Researcher: The target is a DUF4325 domain-containing protein from Methanobrevibacter: MKTIIIKDLINHSLESNFAAYELFDVINQCPEEDIIIDFTDVTFISRSFAQAYFSKKIKCGKNINEINLSGEAKDFFNTIRRNFE

The starting design is an 80-residue minibinder: SEEEEAILAEVAEEANEVIYKEAKRRNGGEPNGVITSLSELEEYIEEIEDEIKEEIEKRGLDAEKLYDEAVELMKFQFSN

Co-folded model of the target and the binder:
């Protein structure tokens, strides 16, 4: 199991599709099949990030779980997730 | 058409990934701070115009007709 603290990897504000590409570069380099993405202190997620994230996630094949996302960012992220289910 | 739009969105996503990897390579393998504006993105888009057109044609679409729409989708995916 590998935990990625996305604020430390990228930023408290997830503003572009390129941030999602960077995240998945790291995920795909991990040997672990169980990945946790820790959204602690993330204050903003753009539509561009969320769409790229879920597009990559459905093709990844690993077991990826998101934790510690809260508030409006969580609600928005979950709205976008539904387009990929 | 919806099918055409879906294909162009895939082309746009693939092209954006190509740009990301090239920008990262130019930044010594460091992804942070690569391409922070549409102006920077547009410069990279110009550099890979032929690759974008080639991918559109591979998908059975007319690149001369659809290139500008593919570019607009790339920009939409970047900043929305």
């Amino acid at each position: 199991m590998k935990t990625i603290i996305i604020k430390d990897l990228i930023n408290h504000s997830l503003e572009s599709n390129f941030a999602a590409y960077e995240l998945f570069d790291v995920i795909n380099q991990c040997p672990e099949e169980d990945i946790i993405i820790d959204f602690t202190d993330v204050t903003f997620i753009s539509r561009s990030f969320a769409q790229a994230y879920f597009s990559k996630k459905i093709k990844c094949g690993k077991n990826i779980n998101e934790i510690n996302l809260s508030g409006e960012a969580k609600d928005f992220f979950n709205t976008i997730r539904r387009n990929f289910e | 058409s919806e099918e055409e739009e879906a294909i162009l969105a895939e082309v746009a996503e693939e092209a954006n990934e190509v740009i990301y990897k090239e920008a990262k390579r130019r930044n010594g393998g460091e992804p942070n701070g690569v391409i922070t504006s549409l102006s920077e993105l547009e410069e990279y888009i110009e550099e890979i115009e032929d690759e974008i057109k080639e991918e559109i044609e591979k998908r059975g679409l007319d690149a001369e007709k659809l290139y500008d729409e593919a570019v607009e989708l790339m920009k939409f995916q970047f900043s929305n």

Where do they meet?

Modeller: Binder helix 1 lies against target F18, Y21 and E22, with polar links to target D25, S55 and K56. The binder's C-terminal backbone hydrogen-bonds to target R47 and S48. All structures are predicted, and every verdict on binding is computed from them, not measured.

Researcher: What does the binder replacement K24→Y do?

Modeller: K24, on helix 1, forms a salt bridge with target D25. The variant comes out behind in the prediction. It has no reliable placement, so the lost charge pair is only a possible cause.

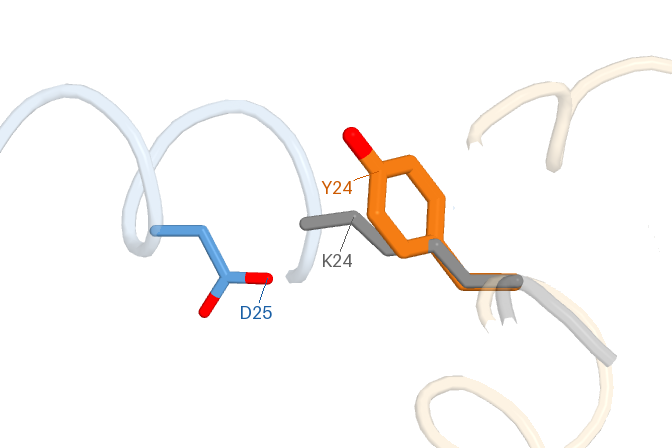
K24→Y beside target D25, with the old side chain gray, the new one orange and target residues blue. Dashes in these pictures mark polar contacts in a single prediction; a bond that most other predictions lack is treated as absent in the text.

Researcher: And F78→R, on helix 3?

Modeller: F78 rests against target F18, and its backbone bonds to target S48. This variant falls behind the start. Its position is uncertain, but a charge may suit that aromatic neighbour poorly.

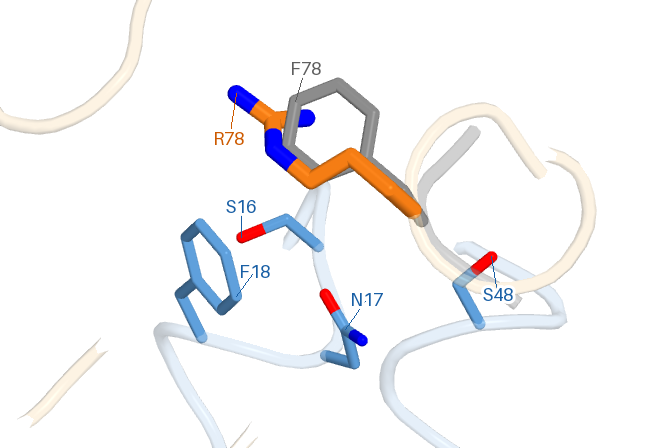
F78→R near target F18 and S48.

Researcher: What about Y20→W/G33→I?

Modeller: Y20, on helix 1, touches target F18, Y21 and E22 and hydrogen-bonds to target D25; loop residue G33 has no steady partner. The pair comes out far ahead and becomes the working design. W20 covers all four target residues and bonds to E22, while I33 reaches target F18 and A19. Broader nonpolar packing probably helps, though neither replacement is isolated.

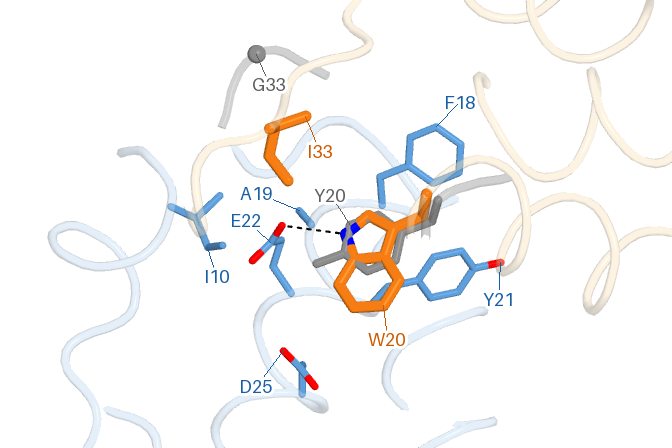
Y20→W/G33→I with target F18, A19, Y21, E22 and D25.

Researcher: How does E13→I/N32→K/E43→K fare?

Modeller: E13, on helix 1, hydrogen-bonds to target S55, loop residue N32 grazes target E22, and E43, on helix 2, makes no lasting contact. The prediction puts this far behind. I13 meets target Y21, Q51 and S55, neither lysine engages, and binder W20 loses its bond to target E22. No single replacement can be blamed.

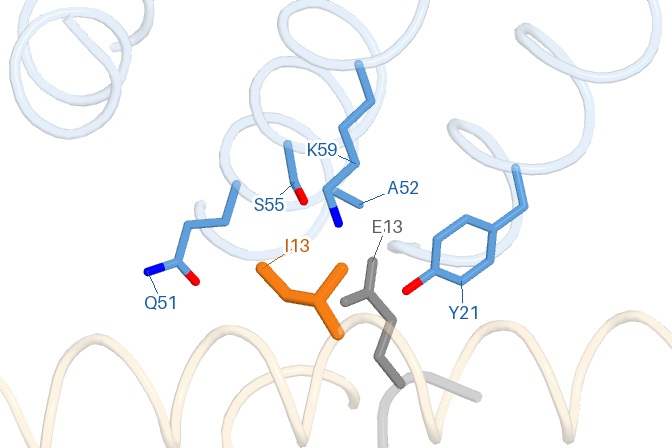
E13→I among target Y21, Q51 and S55.

Researcher: And A6→K/E10→D/E13→I, all on helix 1?

Modeller: Of these, only E13 has a steady contact, with target S55. The variant comes out ahead, and all three are carried forward. I13 fits against target Q51, A52 and S55, its backbone bonding to target Y21. D10 takes over the S55 bond and, like binder E14, pairs with target K59; K6 only brushes target N83. Isoleucine appeared in the previous variant too, so its companions evidently matter, perhaps because D10 supplies the polar link.

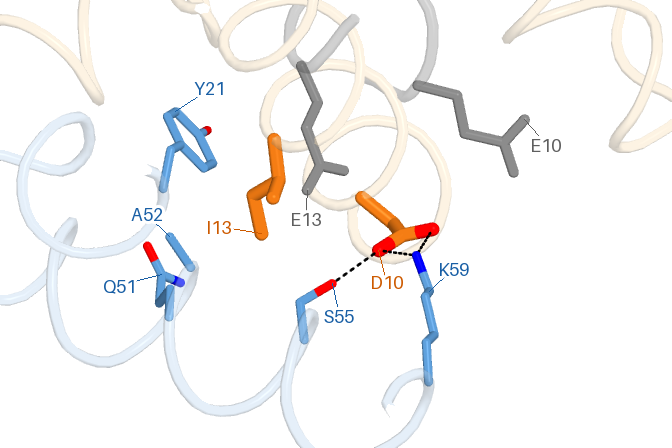
E13→I/E10→D with target Q51, A52, S55 and K59.

Researcher: What happens with D10→E/I13→E/W20→Y?

Modeller: These restore the starting residues where D10 holds target S55 and K59, I13 lies by target A52, and W20 spans target F18 to D25. The result lands far behind. E10 disengages, E13 trades packing for a bond to target S55, and Y20 misses target D25. Those losses plausibly add up.

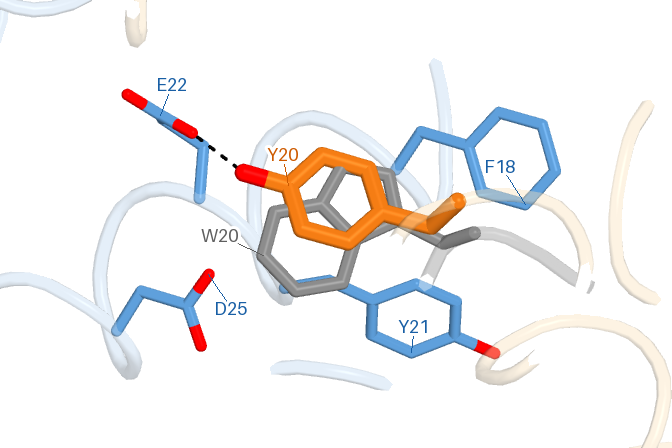
W20→Y against target F18, Y21, E22 and D25.

Researcher: What of I35→L, in the loop?

Modeller: I35 leans on target F18. The prediction is about level, so isoleucine stays. Leucine makes the same contact, suggesting either nonpolar shape serves.

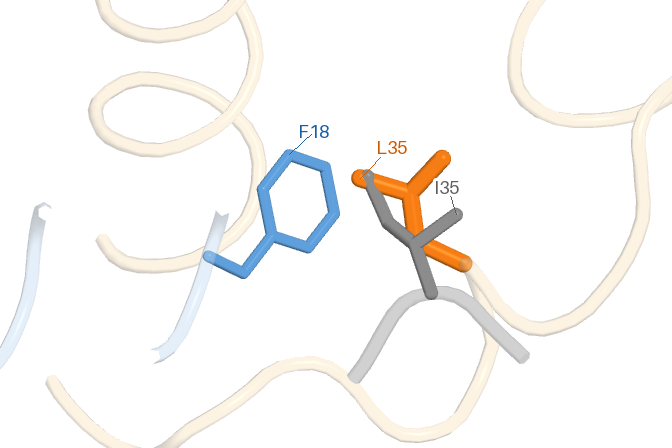
I35→L beside target F18.

Researcher: And L41→F, on helix 2?

Modeller: L41 only skims target F18. This comes out ahead and joins the working design. F41 has no steady target contact, so direct packing doesn't explain the gain. The effect may be indirect: binder N32 now bonds to the backbone of target L9 and touches target I10. Meanwhile, binder K24 switches from target D25 to E22, and binder F78 leaves target F18.

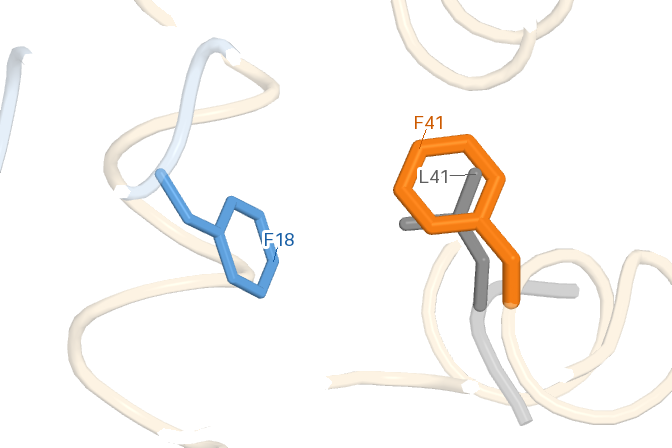
L41→F near target F18.

Researcher: How about W20→Y/N32→K?

Modeller: W20 covers target F18, Y21, E22 and D25, while N32 links to target L9, I10 and E22. The variant falls behind. Y20 hydrogen-bonds to target D25 instead of packing there, K32 scarcely reaches target L9, and binder N80 loses its backbone bonds to the target. Either replacement could be responsible.

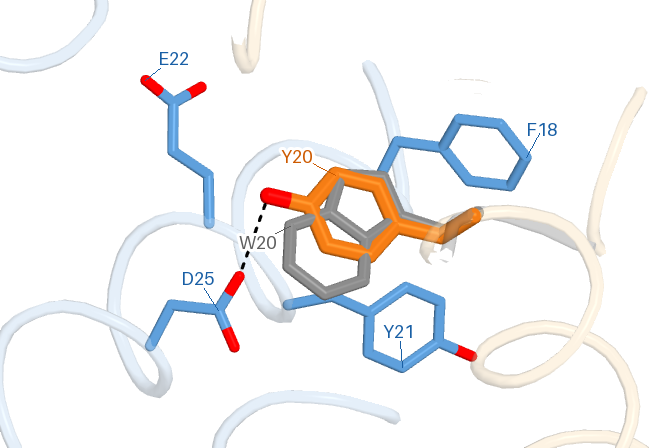
W20→Y with target F18, Y21, E22 and D25.

Researcher: And W20→Y/I35→V?

Modeller: Both old residues touch target F18, with W20 extending to target D25. In the prediction, the pair comes out behind. Both new residues still reach F18, but binder N32 lets go of target L9 and I10. Smaller side chains may support the loop less well.

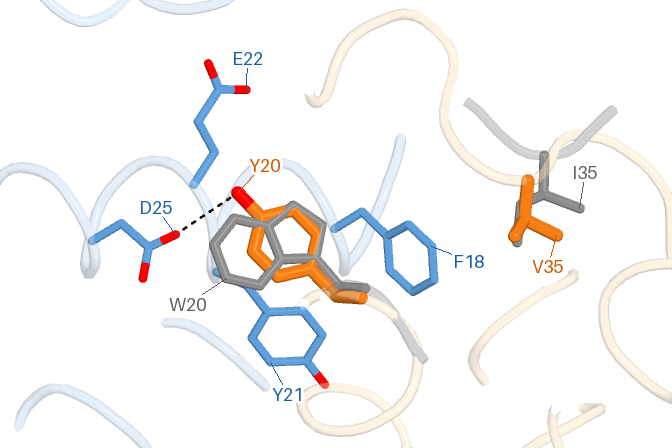
W20→Y/I35→V around target F18, Y21, E22 and D25.

Researcher: What does I33→M do?

Modeller: I33 sits against target F18. Methionine puts the design behind. It finds no steady contact, and binder N32 loses target L9 and I10, suggesting that branched isoleucine seats the loop better than a flexible chain.

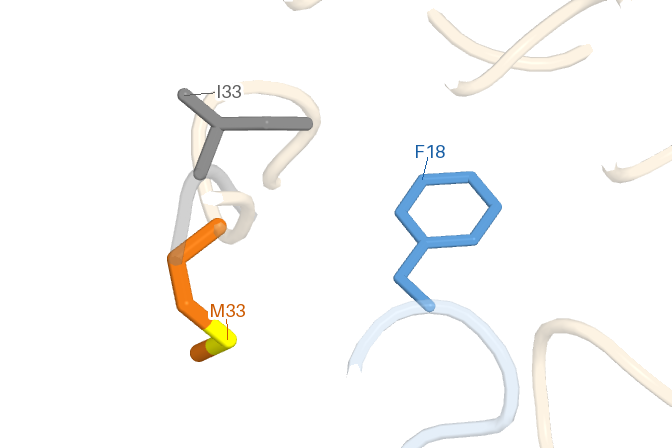
I33→M near target F18.

Researcher: What about I13→L/W20→Y/I35→V?

Modeller: I13 contacts target Q51, A52 and S55, and the other two share target F18. This variant ends up far behind. No dependable arrangement emerges to explain it. Disturbing both packing patches together may be costly.

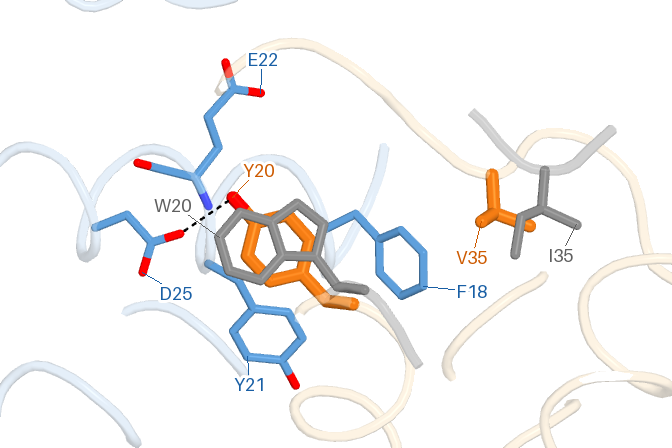
W20→Y/I35→V beside target F18, Y21, E22 and D25.

Researcher: And I13→V/N16→Q?

Modeller: I13 occupies the patch around target A52, and N16, a helical turn along, touches target Y21. The prediction places the pair far behind. The binder cannot be positioned with confidence, so contacts offer no explanation.

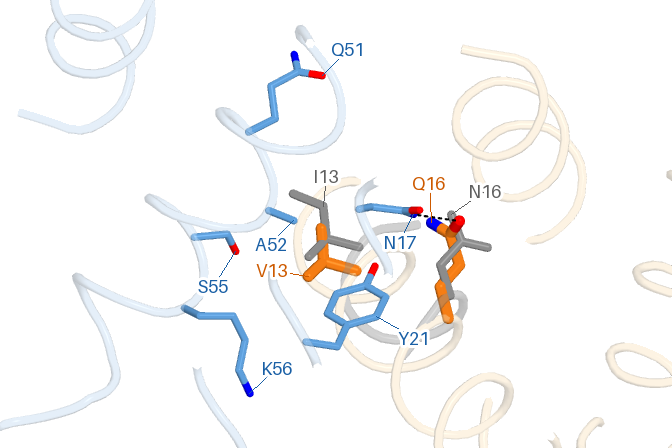
I13→V/N16→Q with target Y21, Q51, A52 and S55.

Researcher: What does I13→V do alone?

Modeller: It trims the side chain lying on target Q51, A52 and S55. The variant comes out roughly even, and I13 stays. Valine loses Q51 but keeps the other contacts. That points to N16→Q, alone or combined with valine, as the previous variant's problem.

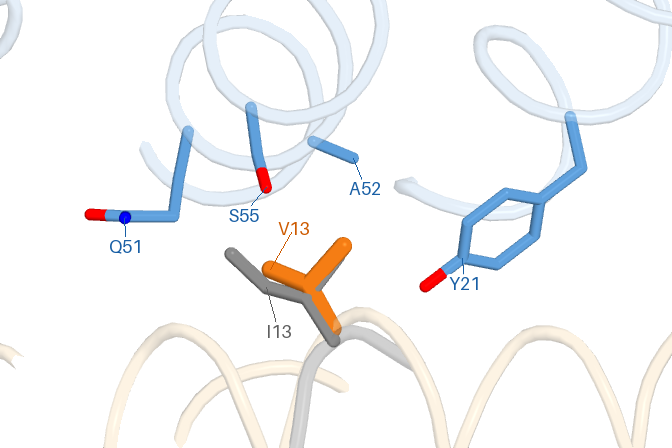
I13→V among target Y21, Q51, A52 and S55.

Researcher: How does D10→L/W20→Q fare?

Modeller: D10 links to target S55 and K59, and W20 spreads from target F18 to D25. This comes out far behind, with no trustworthy placement. Removing a charge pair and a broad ring could each contribute.

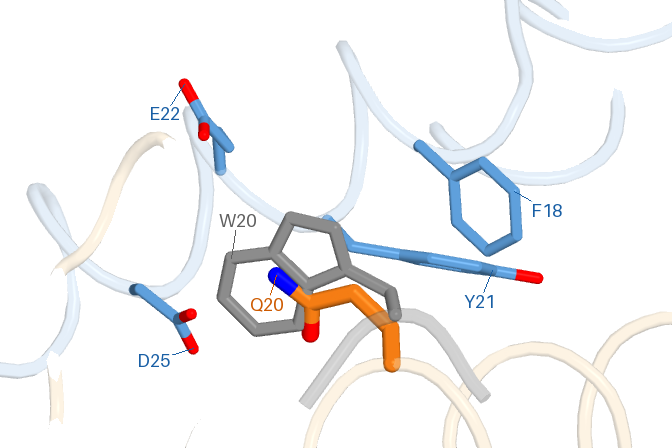
W20→Q near target F18, Y21, E22 and D25.

Researcher: And D10→E/I13→H?

Modeller: Both old residues meet target S55, with D10 also holding target K59, and I13 target Q51 and A52. The variant trails far behind. E10 makes no steady contact, H13 misses target A52, and binder I33 slips off target F18. Charge alone seems insufficient at position 10, though histidine may share the blame.

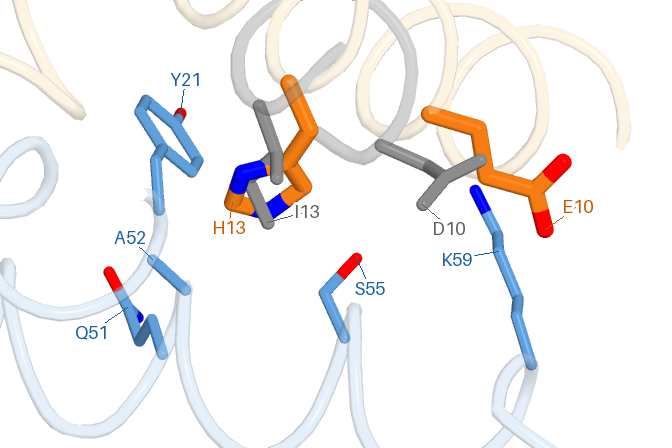
I13→H/D10→E with target Q51, A52, S55 and K59.

Researcher: What about I13→E/W20→Q/F41→L?

Modeller: I13 packs around target A52 and W20 from target F18 to D25, while F41 has no steady target partner. Together, the replacements leave the design far behind. E13 only bonds to target Y21, Q20 covers less surface, and L41 grazes target F18. Reduced nonpolar packing is a likely cause.

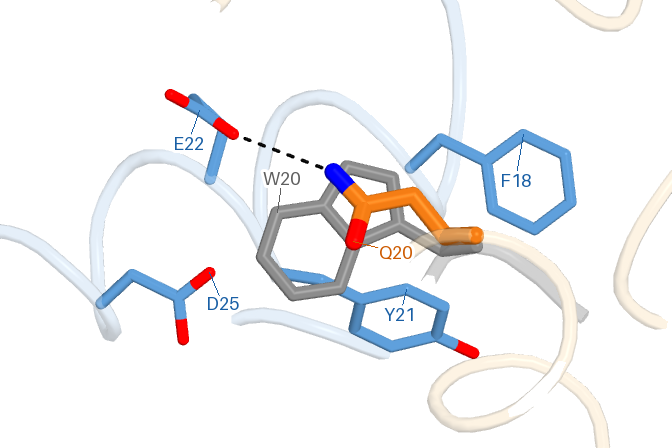
W20→Q against target F18, Y21, E22 and D25.

Researcher: And I33→V/Q77→Y?

Modeller: I33 touches target F18, and Q77, on helix 3, bonds through its backbone to target S48. The prediction has this far behind. Both contacts survive, and Y77 adds target Q51, while binder N32 loses target I10. The contacts don't readily explain so large a drop.

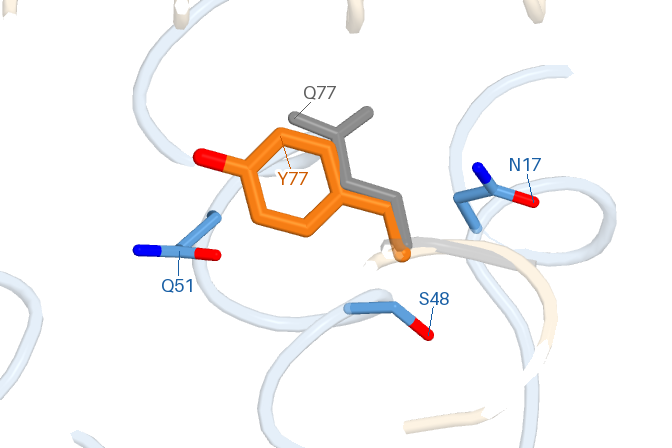
Q77→Y near target N17, S48 and Q51.

Researcher: Which design is best overall?

Modeller: The one carrying A6→K/E10→D/E13→I/Y20→W/G33→I/L41→F, which has a confidently predicted interface and comes out far ahead of the start: SEEEEKILADVAIEANEVIWKEAKRRNGGEPNIVITSLSEFEEYIEEIEDEIKEEIEKRGLDAEKLYDEAVELMKFQFSN

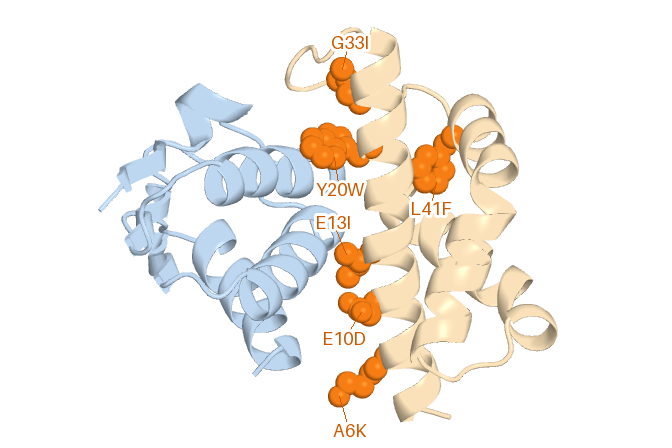
The final complex, with the target pale blue, the binder pale orange and side chains that differ from the start as orange spheres.

Researcher: What does this target want from a binder?

Modeller: The predictions favor two packed patches with polar edges. Around target F18 and Y21, they favor a broad tryptophan at binder position 20, isoleucine at 33, and isoleucine or leucine at 35. Around target A52 and S55, they favor isoleucine or valine at binder position 13, with binder D10 and E14 pairing with target K59. The preferences for binder W20 and D10 rest on combined replacements.

They also favor binder F41, perhaps for positioning the N32 loop. The best model keeps binder N16 on target Y21, salt bridges from binder E17 and K24 to target K56 and E22, and the C-terminal backbone bonds to target R47 and S48.

On the binder, the predictions argue against tyrosine at 24, methionine at 33 and arginine at 78. They also disfavor combinations that shrink residue 20, lengthen 10 or 16, make 13 polar, put lysine at 32, or pair valine at 33 with tyrosine at 77.